Student: The target is a bacterial DUF4258 domain-containing protein.

Target sequence: MGRRRIARLVKAGEYQMTRHAYDQMIARDIFIRQVEDAVVNGRVAGRWAERDGEKLAIIGERFNGDFIKVVVKDSEIPKVITVCYPYEEID

Starting minibinder sequence: MKSRDEIYEQMAADLNRAMGDPGFAYLDENGPLQLLPTSGLSPEQRAAYRRIEATLLDDLFALKRAEEAQ

The two are predicted to dock like this:
Amino acid sequence: MGRRRIARLVKAGEYQMTRHAYDQMIARDIFIRQVEDAVVNGRVAGRWAERDGEKLAIIGERFNGDFIKVVVKDSEIPKVITVCYPYEEID
Amino acid sequence: MKSRDEIYEQMAADLNRAMGDPGFAYLDENGPLQLLPTSGLSPEQRAAYRRIEATLLDDLFALKRAEEAQ
């Protein structure tokens, strides 16, 4: 299903966040609009399948020269599970 | 000032009230906030979810600011 579906749903506000993702946003001063924008307009930097579904790592620019990485689970309702800097490992 | 856990507990309580469903949101005892899927929410319920989320984020940022001032 993939990237375009996730972008459409996130743009419509039809997505969920995990507590882990909220905590990561707060720790990094990343705002919800920046997360949404990265998912909608960013580039897929990786994808992998796990037991509970496919995940996509998307990199987007929050302002000139400053990038964030958002990991989204590709489920019926997209779920943001990670928000971090691109150089950080995904937990 | 509320702790981080209390802020998330407040979000879960507010969501359950707004959705009319005491089982919609809960904190896992040792882990993450759990929500039922939001695919069935009405436009009014989705707007309430986003308003409650905005309050959560305001509270979490305020807590972080207070902790940084110590």
């Amino acid at each position: 299903m993939g990237r375009r579906r996730i972008a459409r749903l996130v743009k419509a506000g039809e997505y969920q966040m995990t507590r882990h993702a909220y905590d990561q946003m707060i720790a990094r001063d990343i705002f919800i609009r920046q997360v949404e924008d990265a998912v909608v307009n960013g580039r897929v930097a990786g994808r992998w399948a796990e037991r509970d579904g496919e995940k996509l790592a998307i990199i987007g620019e929050r302002f000139n020269g400053d990038f964030i990485k958002v990991v989204v689970k590709d489920s019926e309702i997209p779920k943001v599970i990670t928000v971090c800097y691109p150089y950080e490992e995904i937990d | 000032m509320k702790s981080r856990d209390e802020i998330y507990e407040q979000m879960a309580a507010d969501l359950n009230r707004a959705m009319g469903d005491p089982g919609f949101a809960y904190l896992d005892e040792n882990g993450p906030l759990q929500l039922l899927p939001t695919s069935g929410l009405s436009p009014e319920q989705r707007a309430a979810y986003r308003r409650i989320e905005a309050t959560l984020l305001d509270d979490l940022f305020a807590l972080k600011r207070a902790e940084e001032a110590q």

All structures and outcomes here are computed predictions, not measurements.

The first step is L56→F. In the binder's second helix, L56 rests against the target's Y22. What does the change do?

Tutor: It is predicted to be very harmful. F56 still meets Y22, but the binder's first helix loses contacts: D5 gives up its salt bridge to target R19, and Y8 loses both its hydrogen bond to the R19 backbone and its packing against Y22. The larger ring may crowd this shared patch.

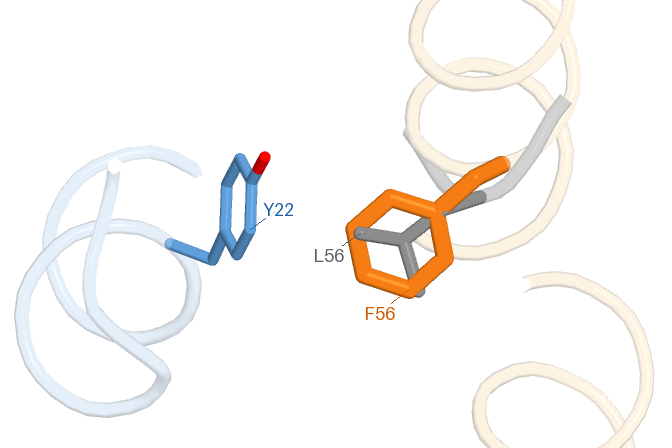
L56→F beside target Y22, with the old side chain in gray, the new one in orange and target residues in blue. In every panel, a dashed line is a polar contact in that particular model; only those that persist from model to model count as bonds in the text.

Student: What about Y8→F? Binder Y8 lies against target R19, Y22 and D23, and hydrogen-bonds to D23 and the backbone of R19.

Tutor: The prediction is a strongly harmful change. F8 keeps the packing with R19 and Y22 but loses the hydrogen bonds and the D23 contact, while binder R4 gains a salt bridge to D23. Phenylalanine lacks only the hydroxyl, so that group probably anchors the ring.

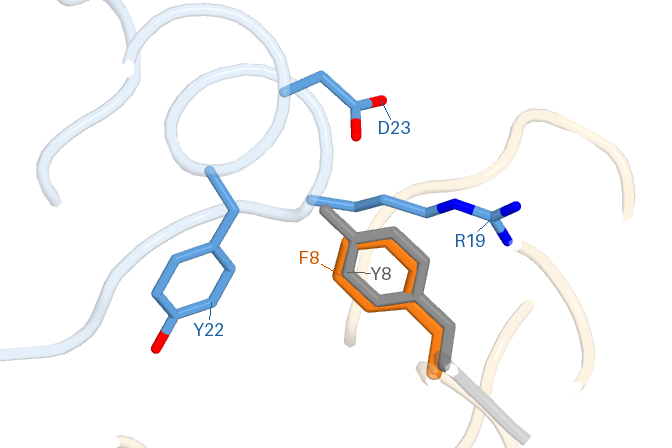
Y8→F with target R19, Y22 and D23.

Student: In the second helix, binder E53 touches target Y22 and hydrogen-bonds to it. How does E53→G fare?

Tutor: It is predicted to be very harmful. The variant cannot be placed reliably on the target, so its contacts are unknown. Glycine removes the side chain that meets Y22 and also tends to loosen helices, and either could matter.

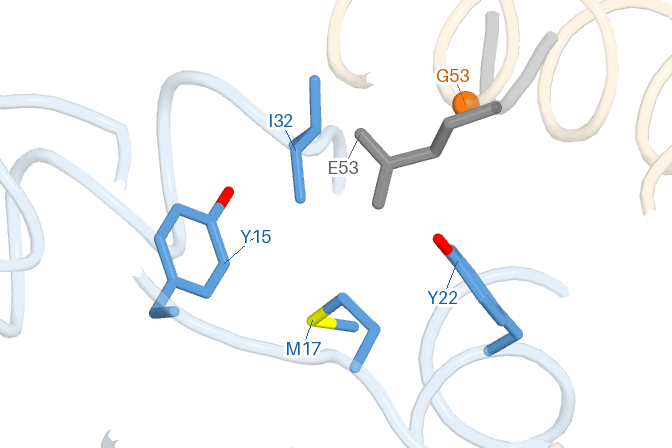
E53→G with target Y15, M17, Y22 and I32.

Student: On the same helix, R50 leans on target Y15 and hydrogen-bonds to the backbone of G13 and Y15. What happens with R50→Y?

Tutor: This comes out as highly harmful in the prediction. Y50 only grazes G13. Arginine has a long reach and several hydrogen-bond donors suited to exposed backbone carbonyls, which a stiff tyrosine probably cannot imitate.

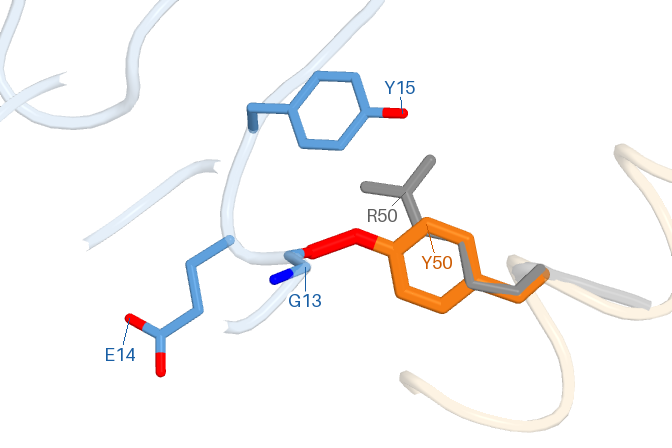
R50→Y with target G13, E14 and Y15.

Student: And R50→S, putting a small polar residue in place of that same link to G13 and Y15?

Tutor: It is predicted to be harmful, though less severely. S50 holds no lasting contact with the target, and binder T38 stops packing against target Q16. Serine can hydrogen-bond, but is likely too short to reach this loop.

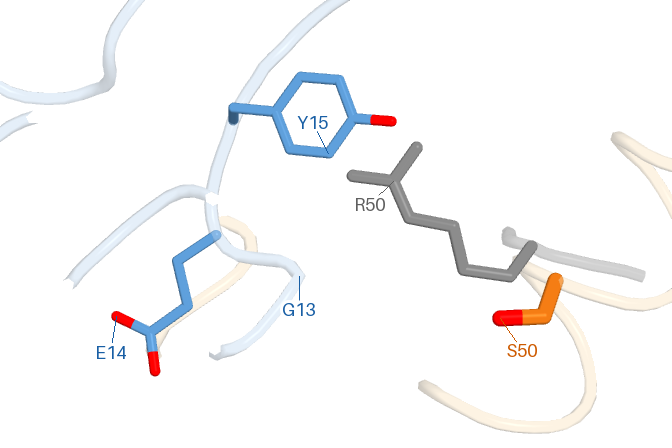
R50→S with target G13, E14 and Y15.

Student: L27, in the binder's first strand, only brushes target R19. What does L27→Q do?

Tutor: The change is predicted to be helpful, and it enters the parent sequence, the best design so far, on which each step builds. Q27 also just brushes R19, so the contacts do not explain the gain. A polar amide may simply suit the neighborhood of a charged residue better than leucine does.

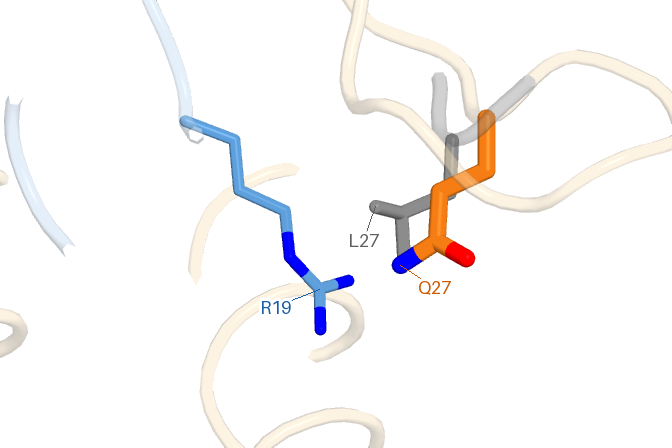
L27→Q beside target R19.

Student: Binder K64, late in the second helix, packs against target I26, hydrogen-bonds to the backbone of I26 and A27, and forms a salt bridge with D29. How about K64→F?

Tutor: A very harmful effect is predicted, with no dependable arrangement of the complex. Lysine's positive tip suits both an aspartate and the free carbonyls at the end of a target helix. Phenylalanine can supply neither interaction, which is the likely problem.

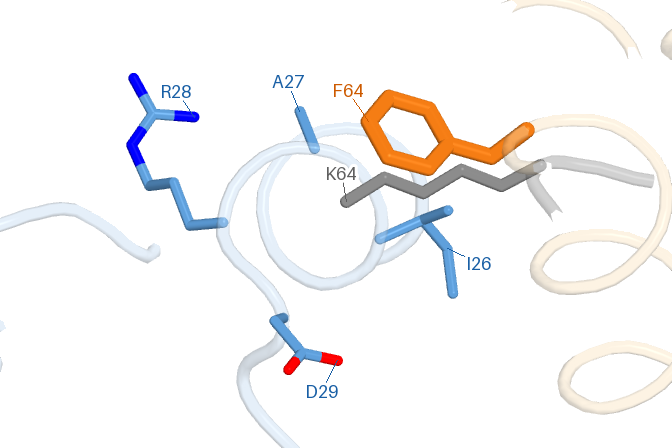
K64→F with target I26, A27, R28 and D29.

Student: R4, in the binder's first helix, has only glancing contact with target R19 and D23. What comes of R4→S?

Tutor: It is predicted to be harmless, with no real gain, so the parent sequence keeps R4. S4 makes a hydrogen bond to R19, but such a bond at the rim of the interface apparently adds little.

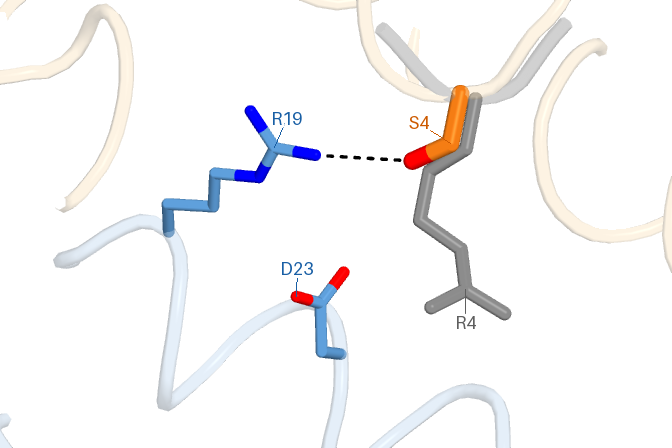
R4→S with target R19 and D23.

Student: Suppose that lightly touching arginine has its charge reversed, as R4→E?

Tutor: That is predicted to be harmful. E4 forms a salt bridge with target R19, but also sits near the negative charge of target D23. The repulsion may outweigh the attraction, a reason to consider all of a charge's neighbors.

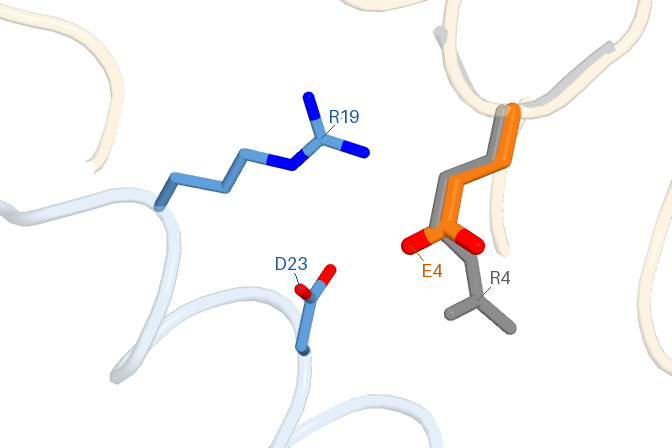
R4→E with target R19 and D23.

Student: With Q27 in the parent sequence, binder L56 still sits against target Y22. What does L56→F do here?

Tutor: Again it is predicted to be very harmful. F56 keeps the Y22 contact, and this time nothing is lost elsewhere, so the contacts leave the result unexplained. The first-helix losses seen earlier cannot be the whole story; the ring's shape may just fit poorly.

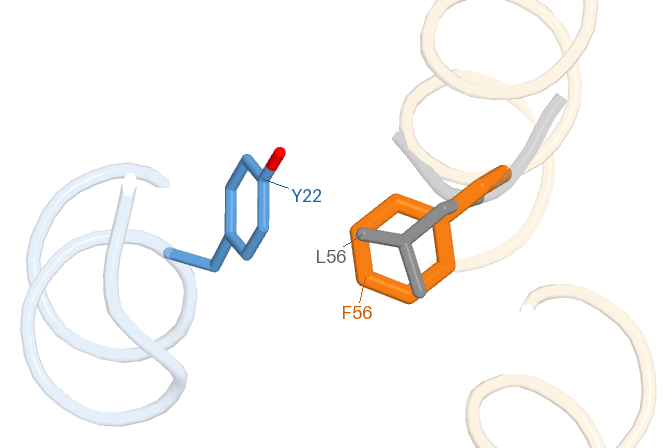
L56→F beside target Y22, in the binder carrying Q27.

Student: T38, in a binder loop, nestles against target Q16. How does T38→Y turn out?

Tutor: Strongly harmful, according to the prediction. No trustworthy pose emerges, so any reason is tentative, but tyrosine may be too bulky for a spot where binder and target loops run close together.

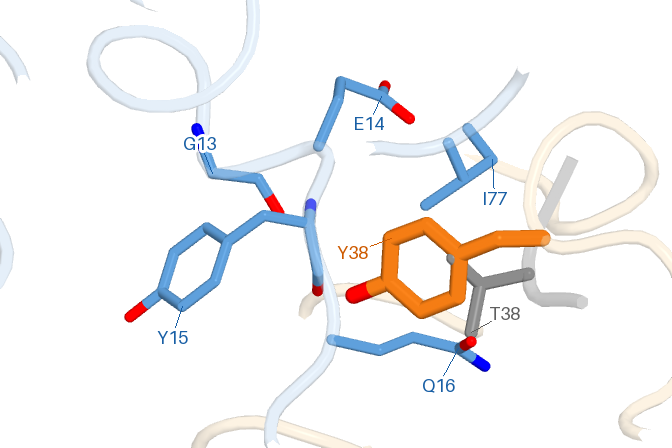
T38→Y, with the variant laid onto the parent sequence's pose, near target G13, E14, Y15, Q16 and I77.

Student: G31, in the binder's second strand, scarcely reaches target R19. What about G31→K?

Tutor: This step is predicted to be helpful, and K31 joins Q27 in the parent sequence. The lysine has no persistent target contact, so no direct interaction accounts for the gain. Replacing a flexible glycine might steady the strand.

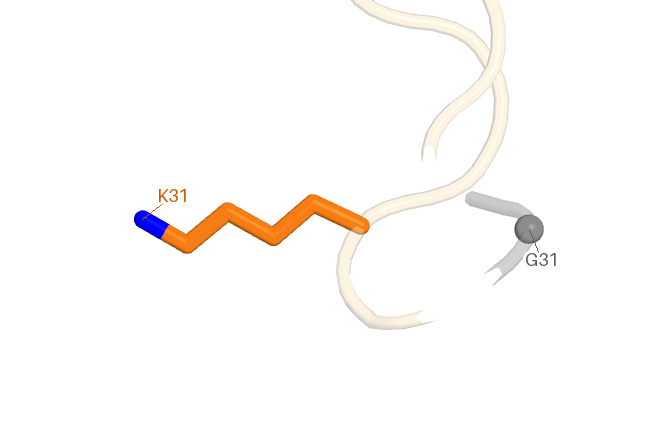
G31→K, with the old binder laid onto the new pose and no target residue near enough to draw.

Student: Binder Y8 still packs against target R19, Y22 and D23, with its hydrogen bonds to D23 and the R19 backbone. How does Y8→F fare in this parent sequence?

Tutor: It is predicted to be very harmful here too. F8 stays against R19 and Y22 but makes none of the hydrogen bonds. The same result in both backgrounds supports the idea that the hydroxyl matters.

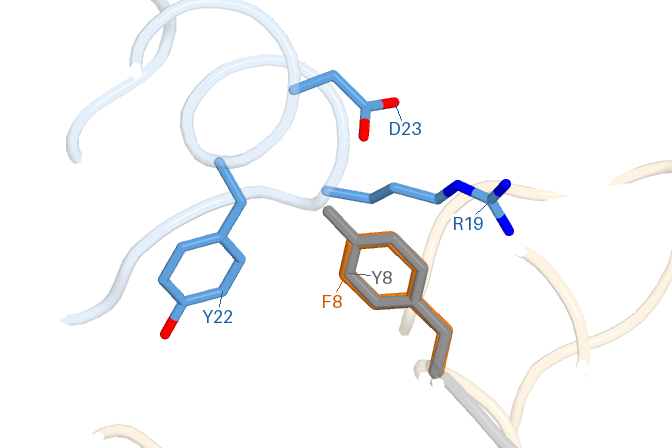
Y8→F with target R19, Y22 and D23, in the binder carrying Q27 and K31.

Student: What of R50→L? Binder R50 still rests on target Y15 and bonds to the backbone of G13 and Y15.

Tutor: The predicted effect is severely harmful. L50 finds no stable contact, and binder T38, R46 and L57 lose their packing with target Q16, E14 and M25, respectively. There are gains: a salt bridge from binder R4 to target D23, and hydrogen bonds from the binder's L35 backbone to Q16 and from R46 to the G13 backbone. These evidently do not compensate. Like tyrosine and serine, leucine seems unable to replace arginine's hold on the loop.

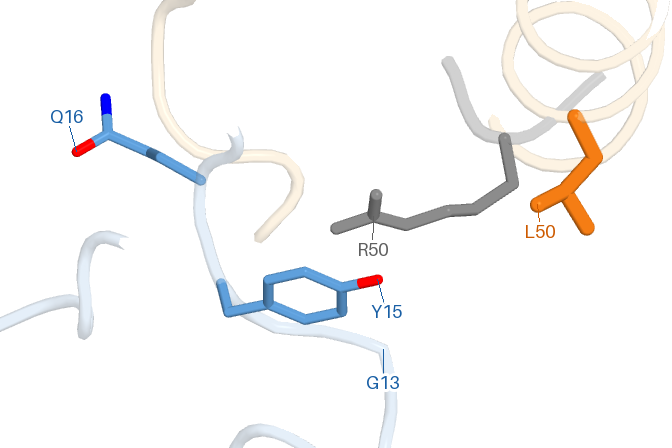
R50→L with target G13, Y15 and Q16.

Student: P32, in the binder's second strand, packs against target R19. What does P32→K bring?

Tutor: It is predicted to be helpful, and is carried into the parent sequence. K32 keeps no steady contact with the target, so its contacts offer no explanation. Proline lacks a backbone amide hydrogen and often fits strands poorly, so the benefit may lie in the binder's own fold.

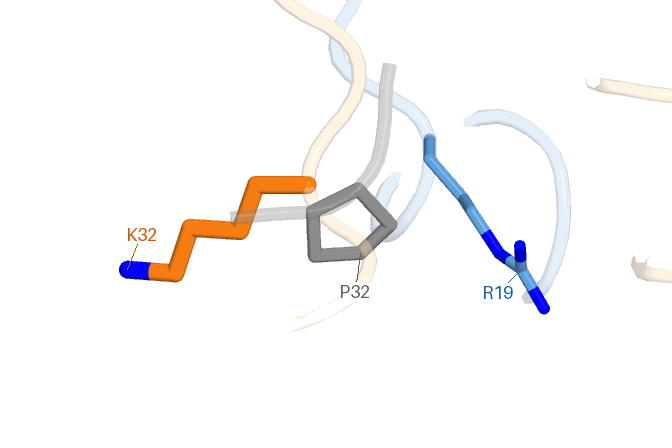
P32→K beside target R19.

Student: With K32 in place, binder R4 still just skims target R19 and D23. What does R4→S do now?

Tutor: The prediction is again harmless, with no advantage, and R4 stays. S4 hydrogen-bonds to R19 as before, suggesting that an added bond need not improve a design.

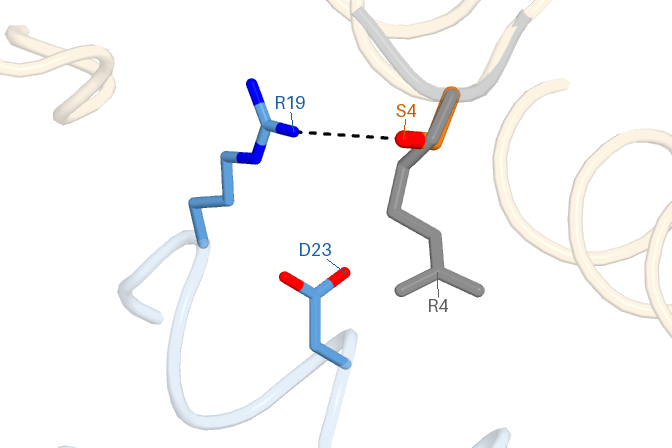
R4→S with target R19 and D23, in the binder carrying Q27, K31 and K32.

Student: Which design is best overall?

Tutor: The one combining L27→Q, G31→K and P32→K, which is predicted to be far better than the start and has a confidently modelled interface. In this design, binder Q27 hydrogen-bonds to target R19.

Final sequence: MKSRDEIYEQMAADLNRAMGDPGFAYQDENKKLQLLPTSGLSPEQRAAYRRIEATLLDDLFALKRAEEAQ

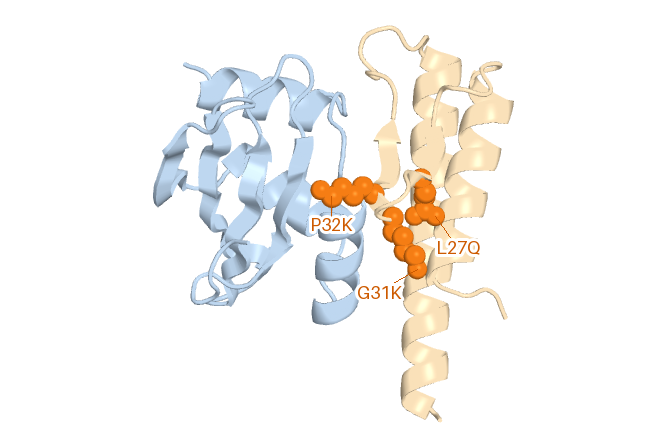
The whole final complex, with the target in pale blue, the binder in pale orange and the changed side chains Q27, K31 and K32 as orange spheres.

Student: So what does this target want from a binder?

Tutor: The predictions favor a hydrophobic helix face surrounded by well-placed polar groups. Binder L56, L57, L60 and F61 cover target Y22, M25, I26, F31 and I32. Of these, only position 56 is varied, and there leucine is favored over phenylalanine.

Around that face, they favor tyrosine at binder position 8 for target D23 and the R19 backbone, glutamate at 53 for Y22, arginine at 50 for the backbone of G13 and Y15, and lysine at 64 for D29 and the backbone of I26 and A27. A compact threonine at 38 suits target Q16. Salt bridges from binder D5 to target R19 and from binder R65 to target D29 are also present, though no step tests them directly.

The predicted gains lie in the binder's strands, with glutamine at 27 and lysines at 31 and 32, while position 4 accepts arginine or serine. The predictions argue against removing the polar anchors, putting aromatic rings at 38 or 56, and placing a negative charge at 4, next to target D23.